# Mutational analysis of an antibody Fv against a clostridial FeoA domain protein

The target is the FeoA domain protein from Clostridium: MECRGFGRRKRGNRGNRFKGMPLNLATRGTRVRIECIMGNENIVIRLKEMGLINGKIISIAKNDVGSLILGLDDSRIILARGMASKILVSEI

The starting Fv, with VH and VL each numbered sequentially, is: VH: EVQLVESGPALVKPTQTLTLTCSFSGFSLSTSGVRVSWIRQPPGKALEWLALIGVYDGKDYITYSSSLKTRLTISKDTSKSQVVLTMTNMDPVDTATYYCARTLEDELFPTWKFDLWGRGTLVTVSS VL: QPVLTQPPSASGTPGQRVTISCSGSSSKINLNFLSWYQQVPGTAPKLLIYGANRRPSGVPDRFSGSKSATSASLAISGLQSEDEADYYCAAITTDETLSQVFGGGTKLTVL

Folding the sequences together gives this model.
């Protein structure tokens, strides 16, 4: 799994190079797009089995203390905060 | 030894407040992903989860059953390794065995599992 | 309020394979995080399966779990007389409370 360029900022390229933030920082009530997933092969496979793949649009139903609740298509997914920190997203 | 023990009154009159204490050993609520839950079971009936307490990111993390939320208060005393549940306005339908259980949450996936249970304490609510 | 539905009873003879189902709405229940508990009458429940299909240490491999989009199953192969018990599924709600819901329980009788 590769997240090259995400979350990284260079002098003079800040606005053009910032493509996402960790999912655990996303605001409740917003929609975000999954840009990439940081982690080993097993983590990526597990997230893909839940429908969390690059390009997927998800909504943030809960993001306060503890696990996040995400809206995905017609269903909801619960994601631990540690795992959410490995998913880079951009606000839509 | 890792264990939990419930204590409290065996008999409560209708309208009274029930206070239950879960005394545990061999683990800490300060450990990431470790929680304590209260679950009850009326005689011959299904299990019902009541409340959960733990610590998340340095802050108390508390959740309540939505149907009983207004009657429940859960708290902890970390120095005594105790969790306390208070339930107000008891009614005969609240007669049940009350369990406390360790609840574990995986840091990657919320797999909330009750991996260790106390023996339970029967609370009878009778006029 | 979200509900997990189990058959009220199941039965089998020693050596057979028995399955117990647990169903609920995918919009209100997260089956990826479903657990199963065994309760011998008069005792506290014991964890059998978590994360839909994972066994904790000490649970025999003749107990297994599976799920689909809307339901989960506990399978007991090589049924033994000590397997006679009540079995409960449990899952986390997807509302903001992240509360736990238990199924109504299944009484397994070993004939």

All structures described here, and every gain, loss or neutral effect, are computational estimates rather than measurements.

## 1. VL Asn30Gly/Leu31Ile/Phe33Thr

VL Asn30Gly/Leu31Ile/Phe33Thr produces tighter predicted binding. In CDR-L1, VL Ile31 forms a main-chain hydrogen bond with target Arg76, where leucine had no stable contact. VL Thr33 lies against target Ile78, whereas phenylalanine lay against Met50, and VL Gly30 remains peripheral. The unchanged VL Asn32 gains a hydrogen bond to the target's Ile78 backbone, and VH Trp112 reaches that side chain. Smaller residues may let the loop settle along this target strand, although no mutation is tested alone. This mutant becomes the parent.

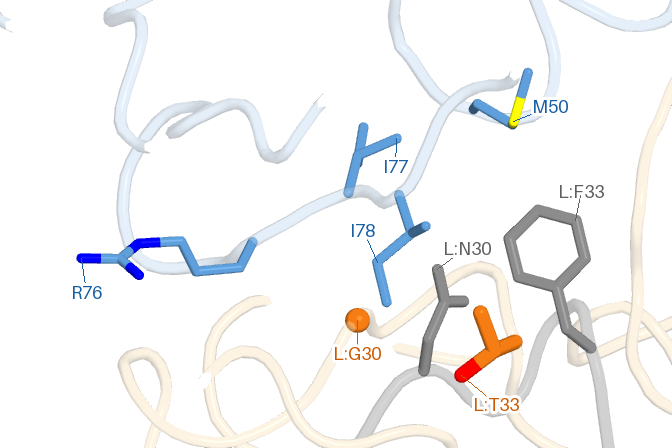
VL Asn30Gly and Phe33Thr near target Met50, Arg76, Ile77 and Ile78, with old side chains gray, new ones orange and target residues blue. Dashes in these pictures mark polar contacts in a single prediction; the text follows the consensus of the predictions, so the two can differ.

## 2. VL Ser27Gly/Lys28Asn

VL Ser27Gly/Lys28Asn renders the modelled binder less sticky toward the target. VL position 27 only grazes target Arg76 before and after, and VL position 28 makes no lasting contact. The hydrogen bond from VL Ile31 to target Arg76 disappears, however, as does the VH Trp112 contact with target Ile78, suggesting an indirect disturbance of CDR-L1.

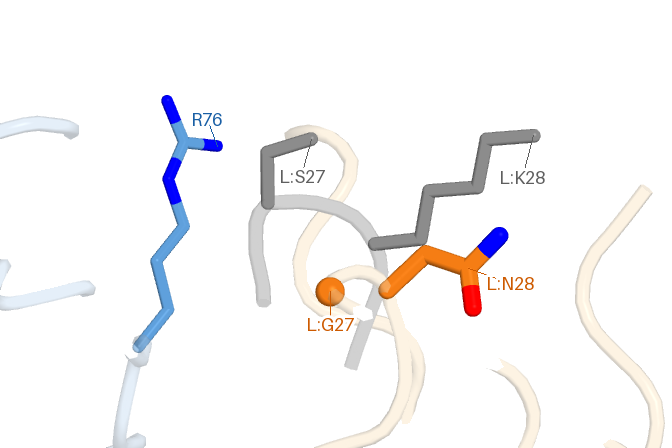
VL Ser27Gly/Lys28Asn beside target Arg76.

## 3. VH Lys113Arg with VL Ser27Gly/Lys28Asn

For VH Lys113Arg with VL Ser27Gly/Lys28Asn, the predicted verdict is an impaired binder. The added CDR-H3 mutation conserves charge, and neither side chain engages the target. The VL Ile31 hydrogen bond and VH Trp112 contact are again lost, so arginine offers no evident rescue.

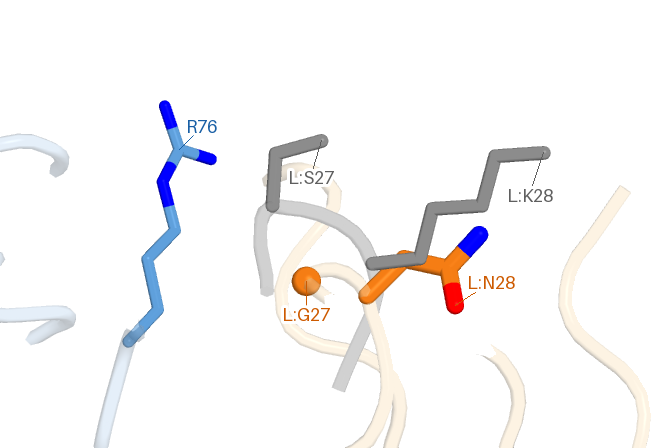
VL Ser27Gly/Lys28Asn in this mutant, with target Arg76.

## 4. VH Lys113Arg with VL Lys28Asn

The combination of VH Lys113Arg and VL Lys28Asn compromises predicted affinity. Neither position holds the target before or after. With VL Ser27 retained, the VL Ile31 hydrogen bond survives, and only the contact of VH Trp112 with target Ile78 is lost. Losing that hydrogen bond is therefore not necessary for a decline.

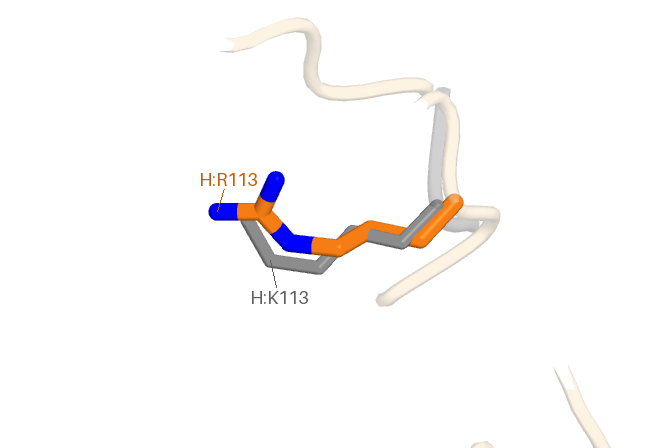
VH Lys113Arg, with the old binder laid onto the new pose and no target residue close enough to draw.

## 5. VL Lys28Asn/Ser99Thr

Benchmarked against the parent, VL Lys28Asn/Ser99Thr ranks lower for predicted binding. Both positions remain out of steady contact. Elsewhere, VH Tyr56 gains a hydrogen bond to target Arg81, while VH Phe109 and Trp112 leave target Met83 and Ile78, respectively. VL Lys28Asn is common to mutants 2 to 5 and is the likely liability, but its contacts do not explain why.

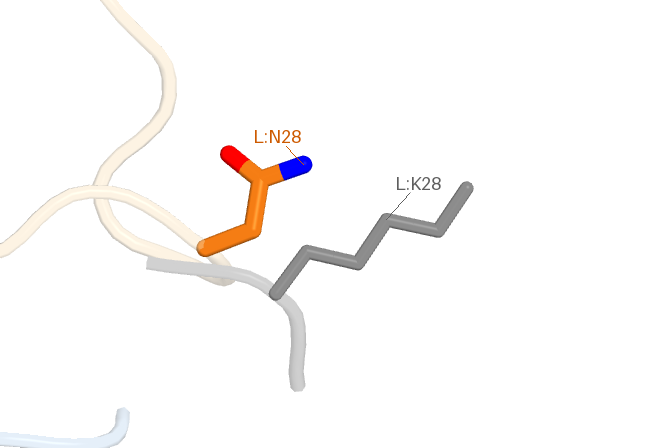
VL Lys28Asn, with no target residue near enough to be shown.

## 6. VL Ile29Gln/Thr94Trp

As for VL Ile29Gln/Thr94Trp, the binder is predicted to end up binding worse. In CDR-L3, VL Thr94 nestles among target Ile69, Arg76 and Ile78, whereas tryptophan rests on Lys62 and Ile69. VL Gln29 reaches target Ile78, where isoleucine only skimmed Arg76. The pose shifts and the VL Ile31 hydrogen bond breaks, possibly because the indole is too large for the threonine's site.

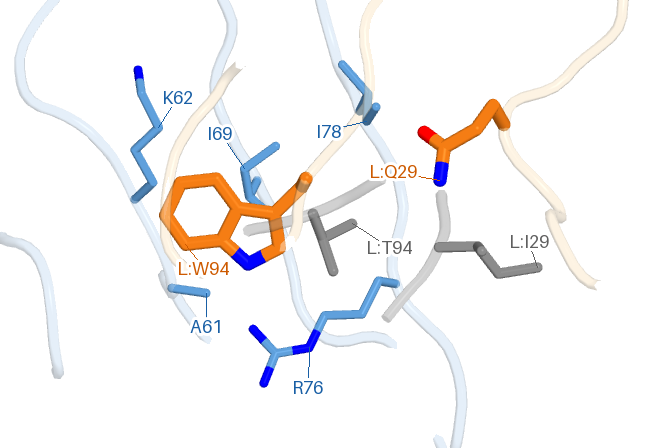
VL Ile29Gln/Thr94Trp with target Lys62, Ile69, Arg76 and Ile78.

## 7. VH Leu108Val with VL Ile29Gln

VH Leu108Val with VL Ile29Gln yields weaker computed binding. In CDR-H3, valine keeps leucine's contact with target Met83 and adds Arg46, while VL position 29 stays marginal. VH Phe109 loses target Met83, and the salt bridge between VL Arg54 and target Glu49 opens. The shorter, branched valine may seat its loop differently against the target's helices, but the glutamine could equally be responsible.

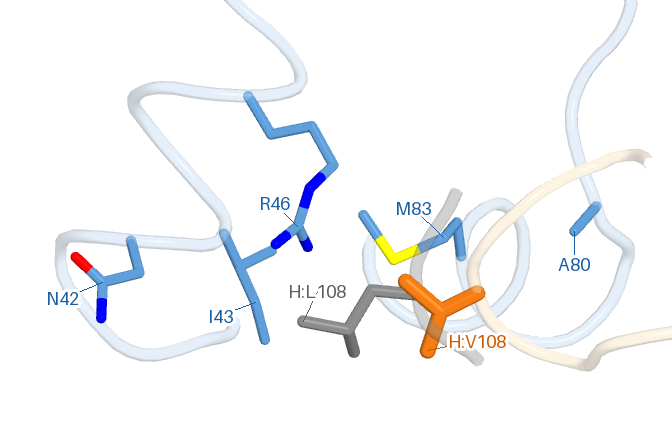
VH Leu108Val among target Ile43, Arg46, Ala80 and Met83.

## 8. VL Gly30Asn/Asn32Ile

VL Gly30Asn/Asn32Ile leaves the binder far less sticky in the prediction, and no reliable pose emerges. In the parent, VL Gly30 skirts target residues 76 to 78, while VL Asn32 touches target Met50 and Ile77 and hydrogen-bonds to the Ile78 backbone. An isoleucine side chain cannot supply that bond. This is a plausible cause, though restoring asparagine at VL position 30 may also crowd the loop.

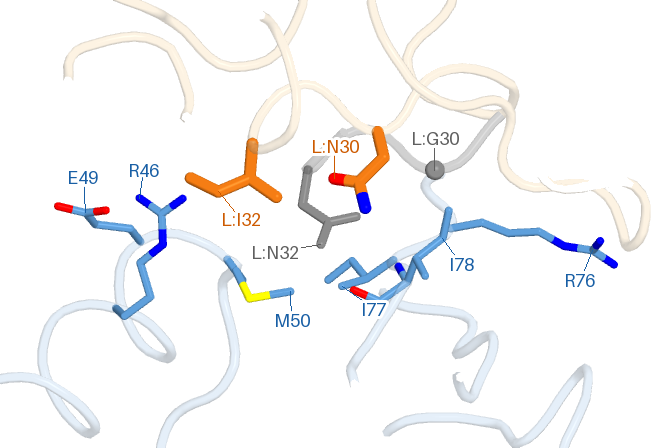
VL Gly30Asn/Asn32Ile near target Met50, Arg76, Ile77 and Ile78.

## 9. VL Leu34Phe/Thr93Asp

The VL Leu34Phe/Thr93Asp mutant is predicted to be an improved binder. Neither new side chain holds the target, and VL position 93 gives up a faint contact with target Ile78. The benefit appears indirect: VH Leu108 gains a main-chain hydrogen bond with target Ala80, and VL Lys28 and Ile31 settle against target Arg76 and Ile77, respectively. The VH Trp112 contact and VL Arg54 salt bridge are lost, so neither seems essential. Both mutations pass into the new parent.

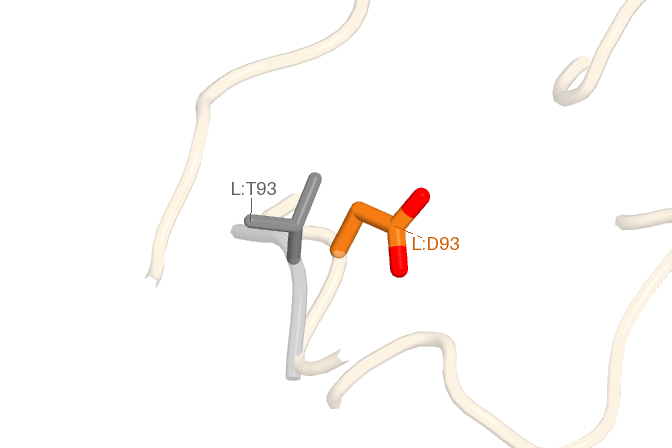
VL Thr93Asp, which has no target residue close enough to draw.

## 10. VH Glu107Asp with VL Gly30Ser/Asn32Thr

VH Glu107Asp with VL Gly30Ser/Asn32Thr severely reduces predicted affinity. VH position 107 remains at the fringe near target Ala80, and VL Ser30 gains contact with target Ile78 as VL Thr33 loses it. VL Thr32 still touches target Met50 and Ile77 but lacks asparagine's hydrogen bond to the Ile78 backbone, perhaps because its hydroxyl cannot reach. As in mutant 8, VL positions 30 and 32 change together and cannot be separated.

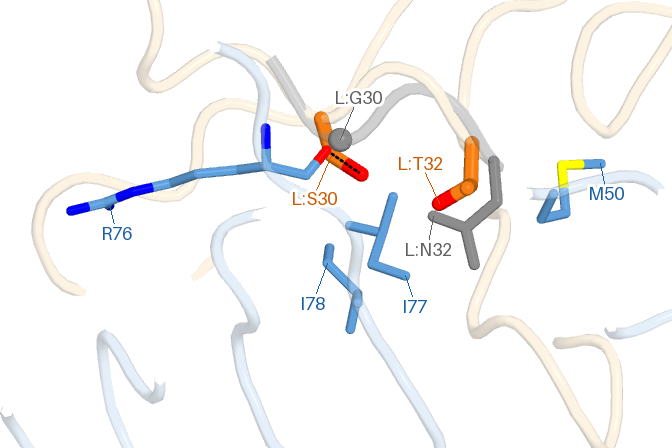
VL Gly30Ser/Asn32Thr with target Met50, Arg76, Ile77 and Ile78.

## 11. VH Pro110Leu with VL Ile31Leu/Asp95Glu

VH Pro110Leu with VL Ile31Leu/Asp95Glu ranks about level with the parent for predicted binding. VH Pro110 spans target Ile78, Leu79 and Ala80, whereas leucine meets only Ile78. VL Leu31 loses target Ile77 but keeps the main-chain bond to Arg76, which requires no particular side chain. VL Glu95 adds a hydrogen bond from its backbone to target Lys62. Gains and losses may cancel, and the parent is retained.

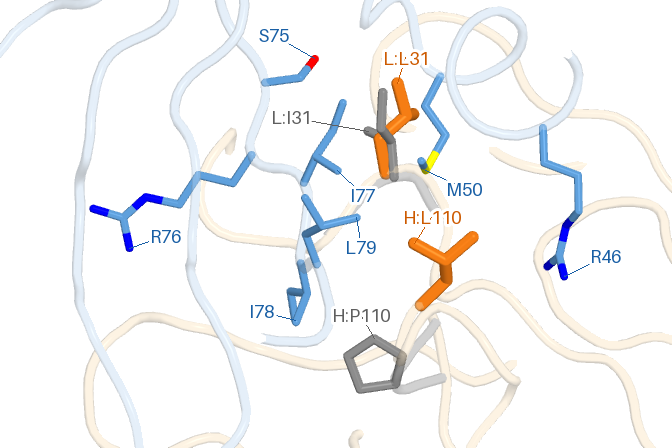
VH Pro110Leu and VL Ile31Leu along target residues Ser75 to Leu79.

## 12. VH Asp106Trp/Pro110Gly

With VH Asp106Trp/Pro110Gly, the binder is expected to bind worse. VH Asp106 lies at the edge of target Arg46, and tryptophan finds no stable partner. VH Gly110 merely brushes target Ser67, Ile78 and Ala80, and the bond between VH Leu108 and target Ala80 is lost. Glycine removes both nonpolar surface and backbone restraint, which may loosen CDR-H3, although the tryptophan could contribute.

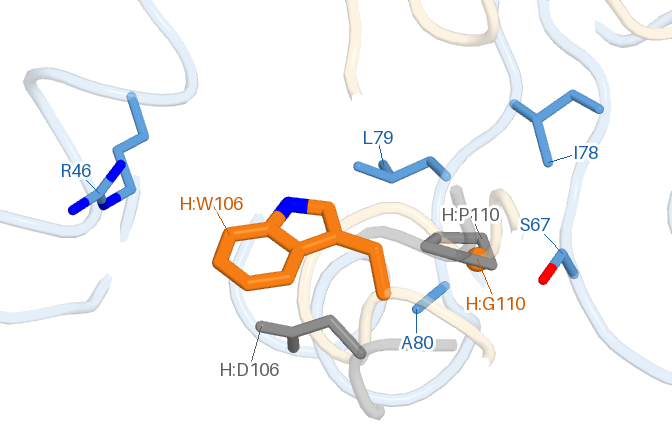
VH Asp106Trp/Pro110Gly near target Arg46, Ser67, Ile78 and Ala80.

## 13. VH Asp106Asn/Pro110Glu with VL Asn53Asp

VH Asp106Asn/Pro110Glu with VL Asn53Asp gives essentially unaltered predicted binding. VH Glu110 retains contact with target Ala80, VH Asn106 grazes it, and VL position 53 stays uninvolved. The VH Leu108 bond again breaks, but VH Tyr56 hydrogen-bonds to target Arg81 and VL Arg54 pairs with target Glu49, perhaps in compensation. Proline is thus replaceable at VH position 110, where having a side chain may matter more than its identity. The parent is unchanged.

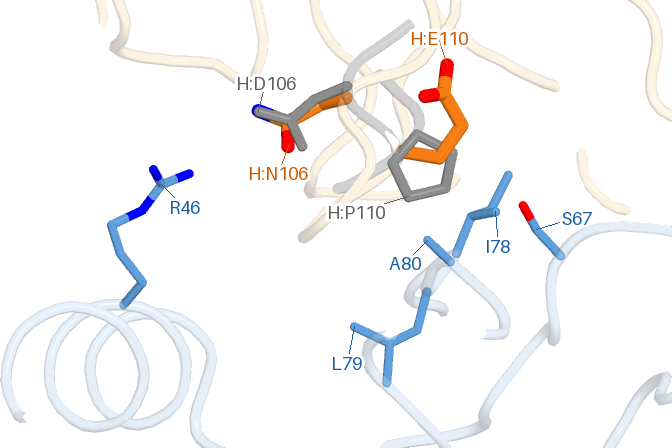
VH Asp106Asn/Pro110Glu beside target Arg46, Ile78, Leu79 and Ala80.

## 14. VH Phe109Leu with VL Asn32Arg

VH Phe109Leu with VL Asn32Arg makes the modelled binder much less sticky, with no dependable pose. In the parent, the VH Phe109 ring covers target Arg46, Leu47 and Met50, and VL Asn32 adjoins the same methionine while bonding to the Ile78 backbone. Leucine offers less surface, and arginine brings bulk and positive charge near target Arg46. Either could disrupt this region.

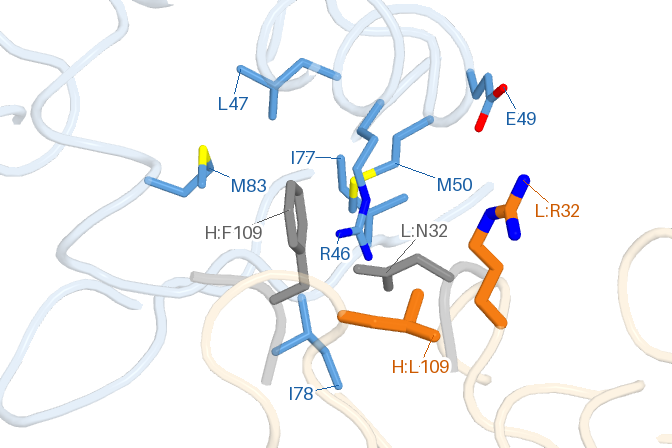
VH Phe109Leu and VL Asn32Arg with target Arg46, Leu47, Met50, Ile77 and Ile78.

## 15. VH Phe109Gln with VL Ile29Gln

For VH Phe109Gln with VL Ile29Gln, the computed verdict is a greatly impaired binder. VH Gln109 abandons target Leu47 and Met50 and scarcely reaches Arg46, while VL position 29 remains marginal to target Arg76. A polar amide is a poor match for this largely nonpolar helical patch. VL Ile29Gln accompanies smaller declines in mutants 6 and 7, so loss of the ring probably adds to the damage.

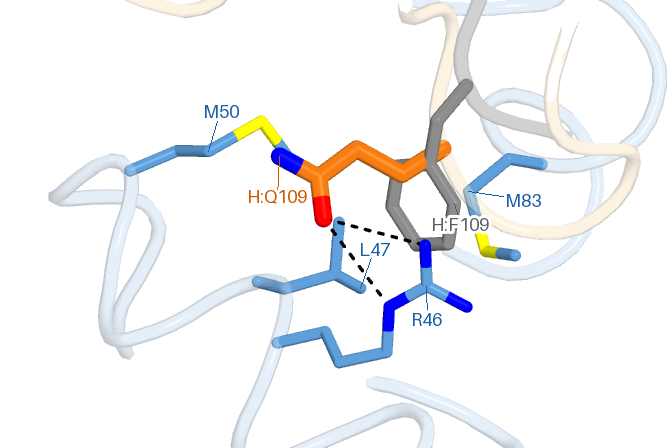
VH Phe109Gln facing target Arg46, Leu47, Met50 and Met83.

## 16. VL Ile29Tyr/Thr94Lys

The VL Ile29Tyr/Thr94Lys pair sharply lowers predicted affinity. VL Tyr29 lies against target Arg76, which isoleucine only skimmed. VL Lys94 still hydrogen-bonds to that arginine but loses threonine's contact with target Ile69 and backbone bond to Lys62. The pose shifts, parting VH Phe109 from target Met50. A long cation probably fits poorly between target Lys62 and Arg76, although, as in mutant 6, VL position 29 also changes.

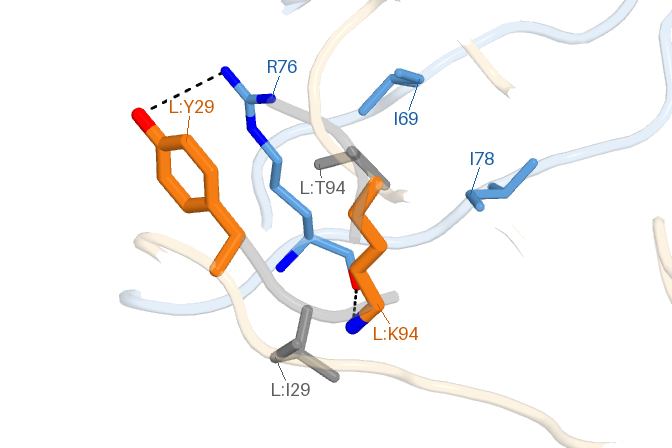
VL Ile29Tyr/Thr94Lys with target Ile69, Arg76 and Ile78.

## 17. VH Thr103Val with VL Asp95Ser

Against the parent, VH Thr103Val with VL Asp95Ser ranks higher for predicted binding. VL Asp95 only approaches target Lys62 and Arg76, whereas serine bonds to Lys62 through its own backbone, and VL Leu98 gains contact with target Ile78. VL Glu95 makes the same bond in mutant 11 without net benefit, so the bond may not explain everything. VH position 103 stays clear of the target, but valine could stabilize the base of CDR-H3. Both mutations are carried forward.

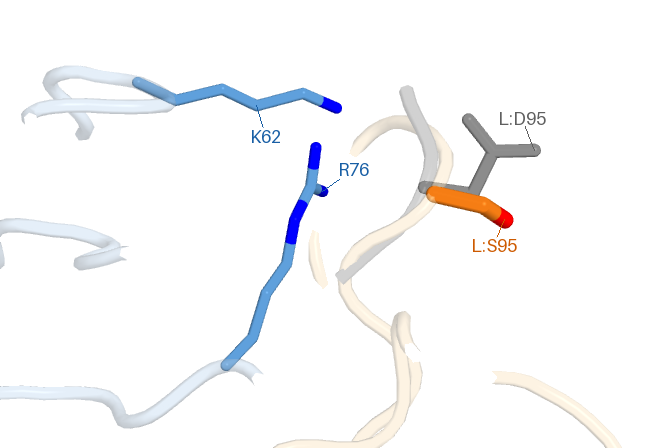
VL Asp95Ser beside target Lys62 and Arg76.

## 18. VH Tyr61Asn with VL Ile92Asp

As for VH Tyr61Asn with VL Ile92Asp, predicted binding ends up far worse. In CDR-H2, VH Tyr61 hydrogen-bonds to target Asp64 and rests on Val65, and the shorter asparagine does neither. VL Asp92 still meets target Ile78, but places a carboxylate against a hydrocarbon side chain, probably at a desolvation cost. VL Thr94 also loses its bond to target Lys62. Either mutation could account for the decline.

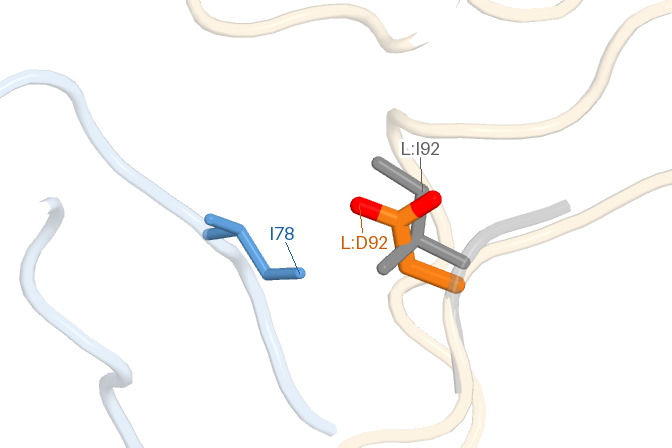
VL Ile92Asp against target Ile78.

The best design overall is mutant 17, which carries VH Thr103Val and VL Asn30Gly/Leu31Ile/Phe33Thr/Leu34Phe/Thr93Asp/Asp95Ser. It is predicted to bind far better than the starting Fv, with moderate confidence in the modelled interface.

Its sequence is: VH: EVQLVESGPALVKPTQTLTLTCSFSGFSLSTSGVRVSWIRQPPGKALEWLALIGVYDGKDYITYSSSLKTRLTISKDTSKSQVVLTMTNMDPVDTATYYCARVLEDELFPTWKFDLWGRGTLVTVSS VL: QPVLTQPPSASGTPGQRVTISCSGSSSKIGINTFSWYQQVPGTAPKLLIYGANRRPSGVPDRFSGSKSATSASLAISGLQSEDEADYYCAAIDTSETLSQVFGGGTKLTVL

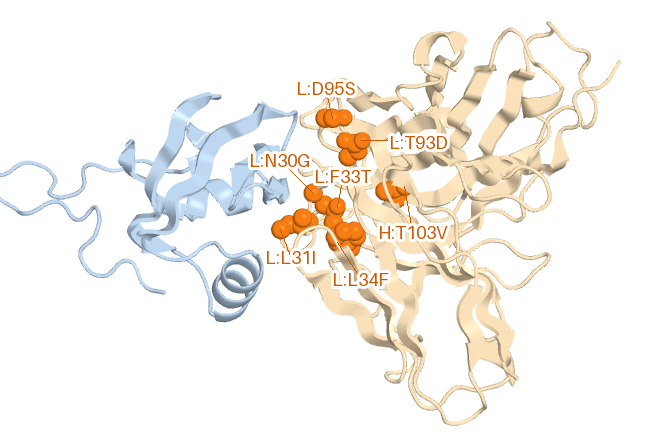
The final complex, with the target pale blue, the binder pale orange and side chains that differ from the start as orange spheres.

## What the target asks of a binder

The predictions favor a binder that follows the target strand from Ser75 to Ile78, bonding to its backbone and covering its isoleucines. In CDR-L1, this means a main-chain hydrogen bond from VL position 31, an amide at VL Asn32, and small neighbors in VL Gly30 and Thr33. In CDR-L3, it means nonpolar VL Ile92 and Leu98 against target Ile78, a compact VL Thr94, and backbone hydrogen bonds from VL positions 94 to 96 to target Lys62.

On either side, the models favor aromatic residues: VH Phe109 by the target's Arg46 helix, and VH Tyr56 and Tyr61 at its Val65 loop. Aliphatic VH Leu108 covers target Ile43 and Met83, while VH position 110 accepts leucine or glutamate in the combinations tested.

The predictions disfavor replacing VL Asn32 or VH Phe109, enlarging VL Thr94, shortening VH Tyr61 and placing a charge at VL position 92. Every mutant altering VL Lys28 or Ile29 also fares worse, despite their modest contacts. Because mutations are always tested in combination, these preferences for single positions remain inferences.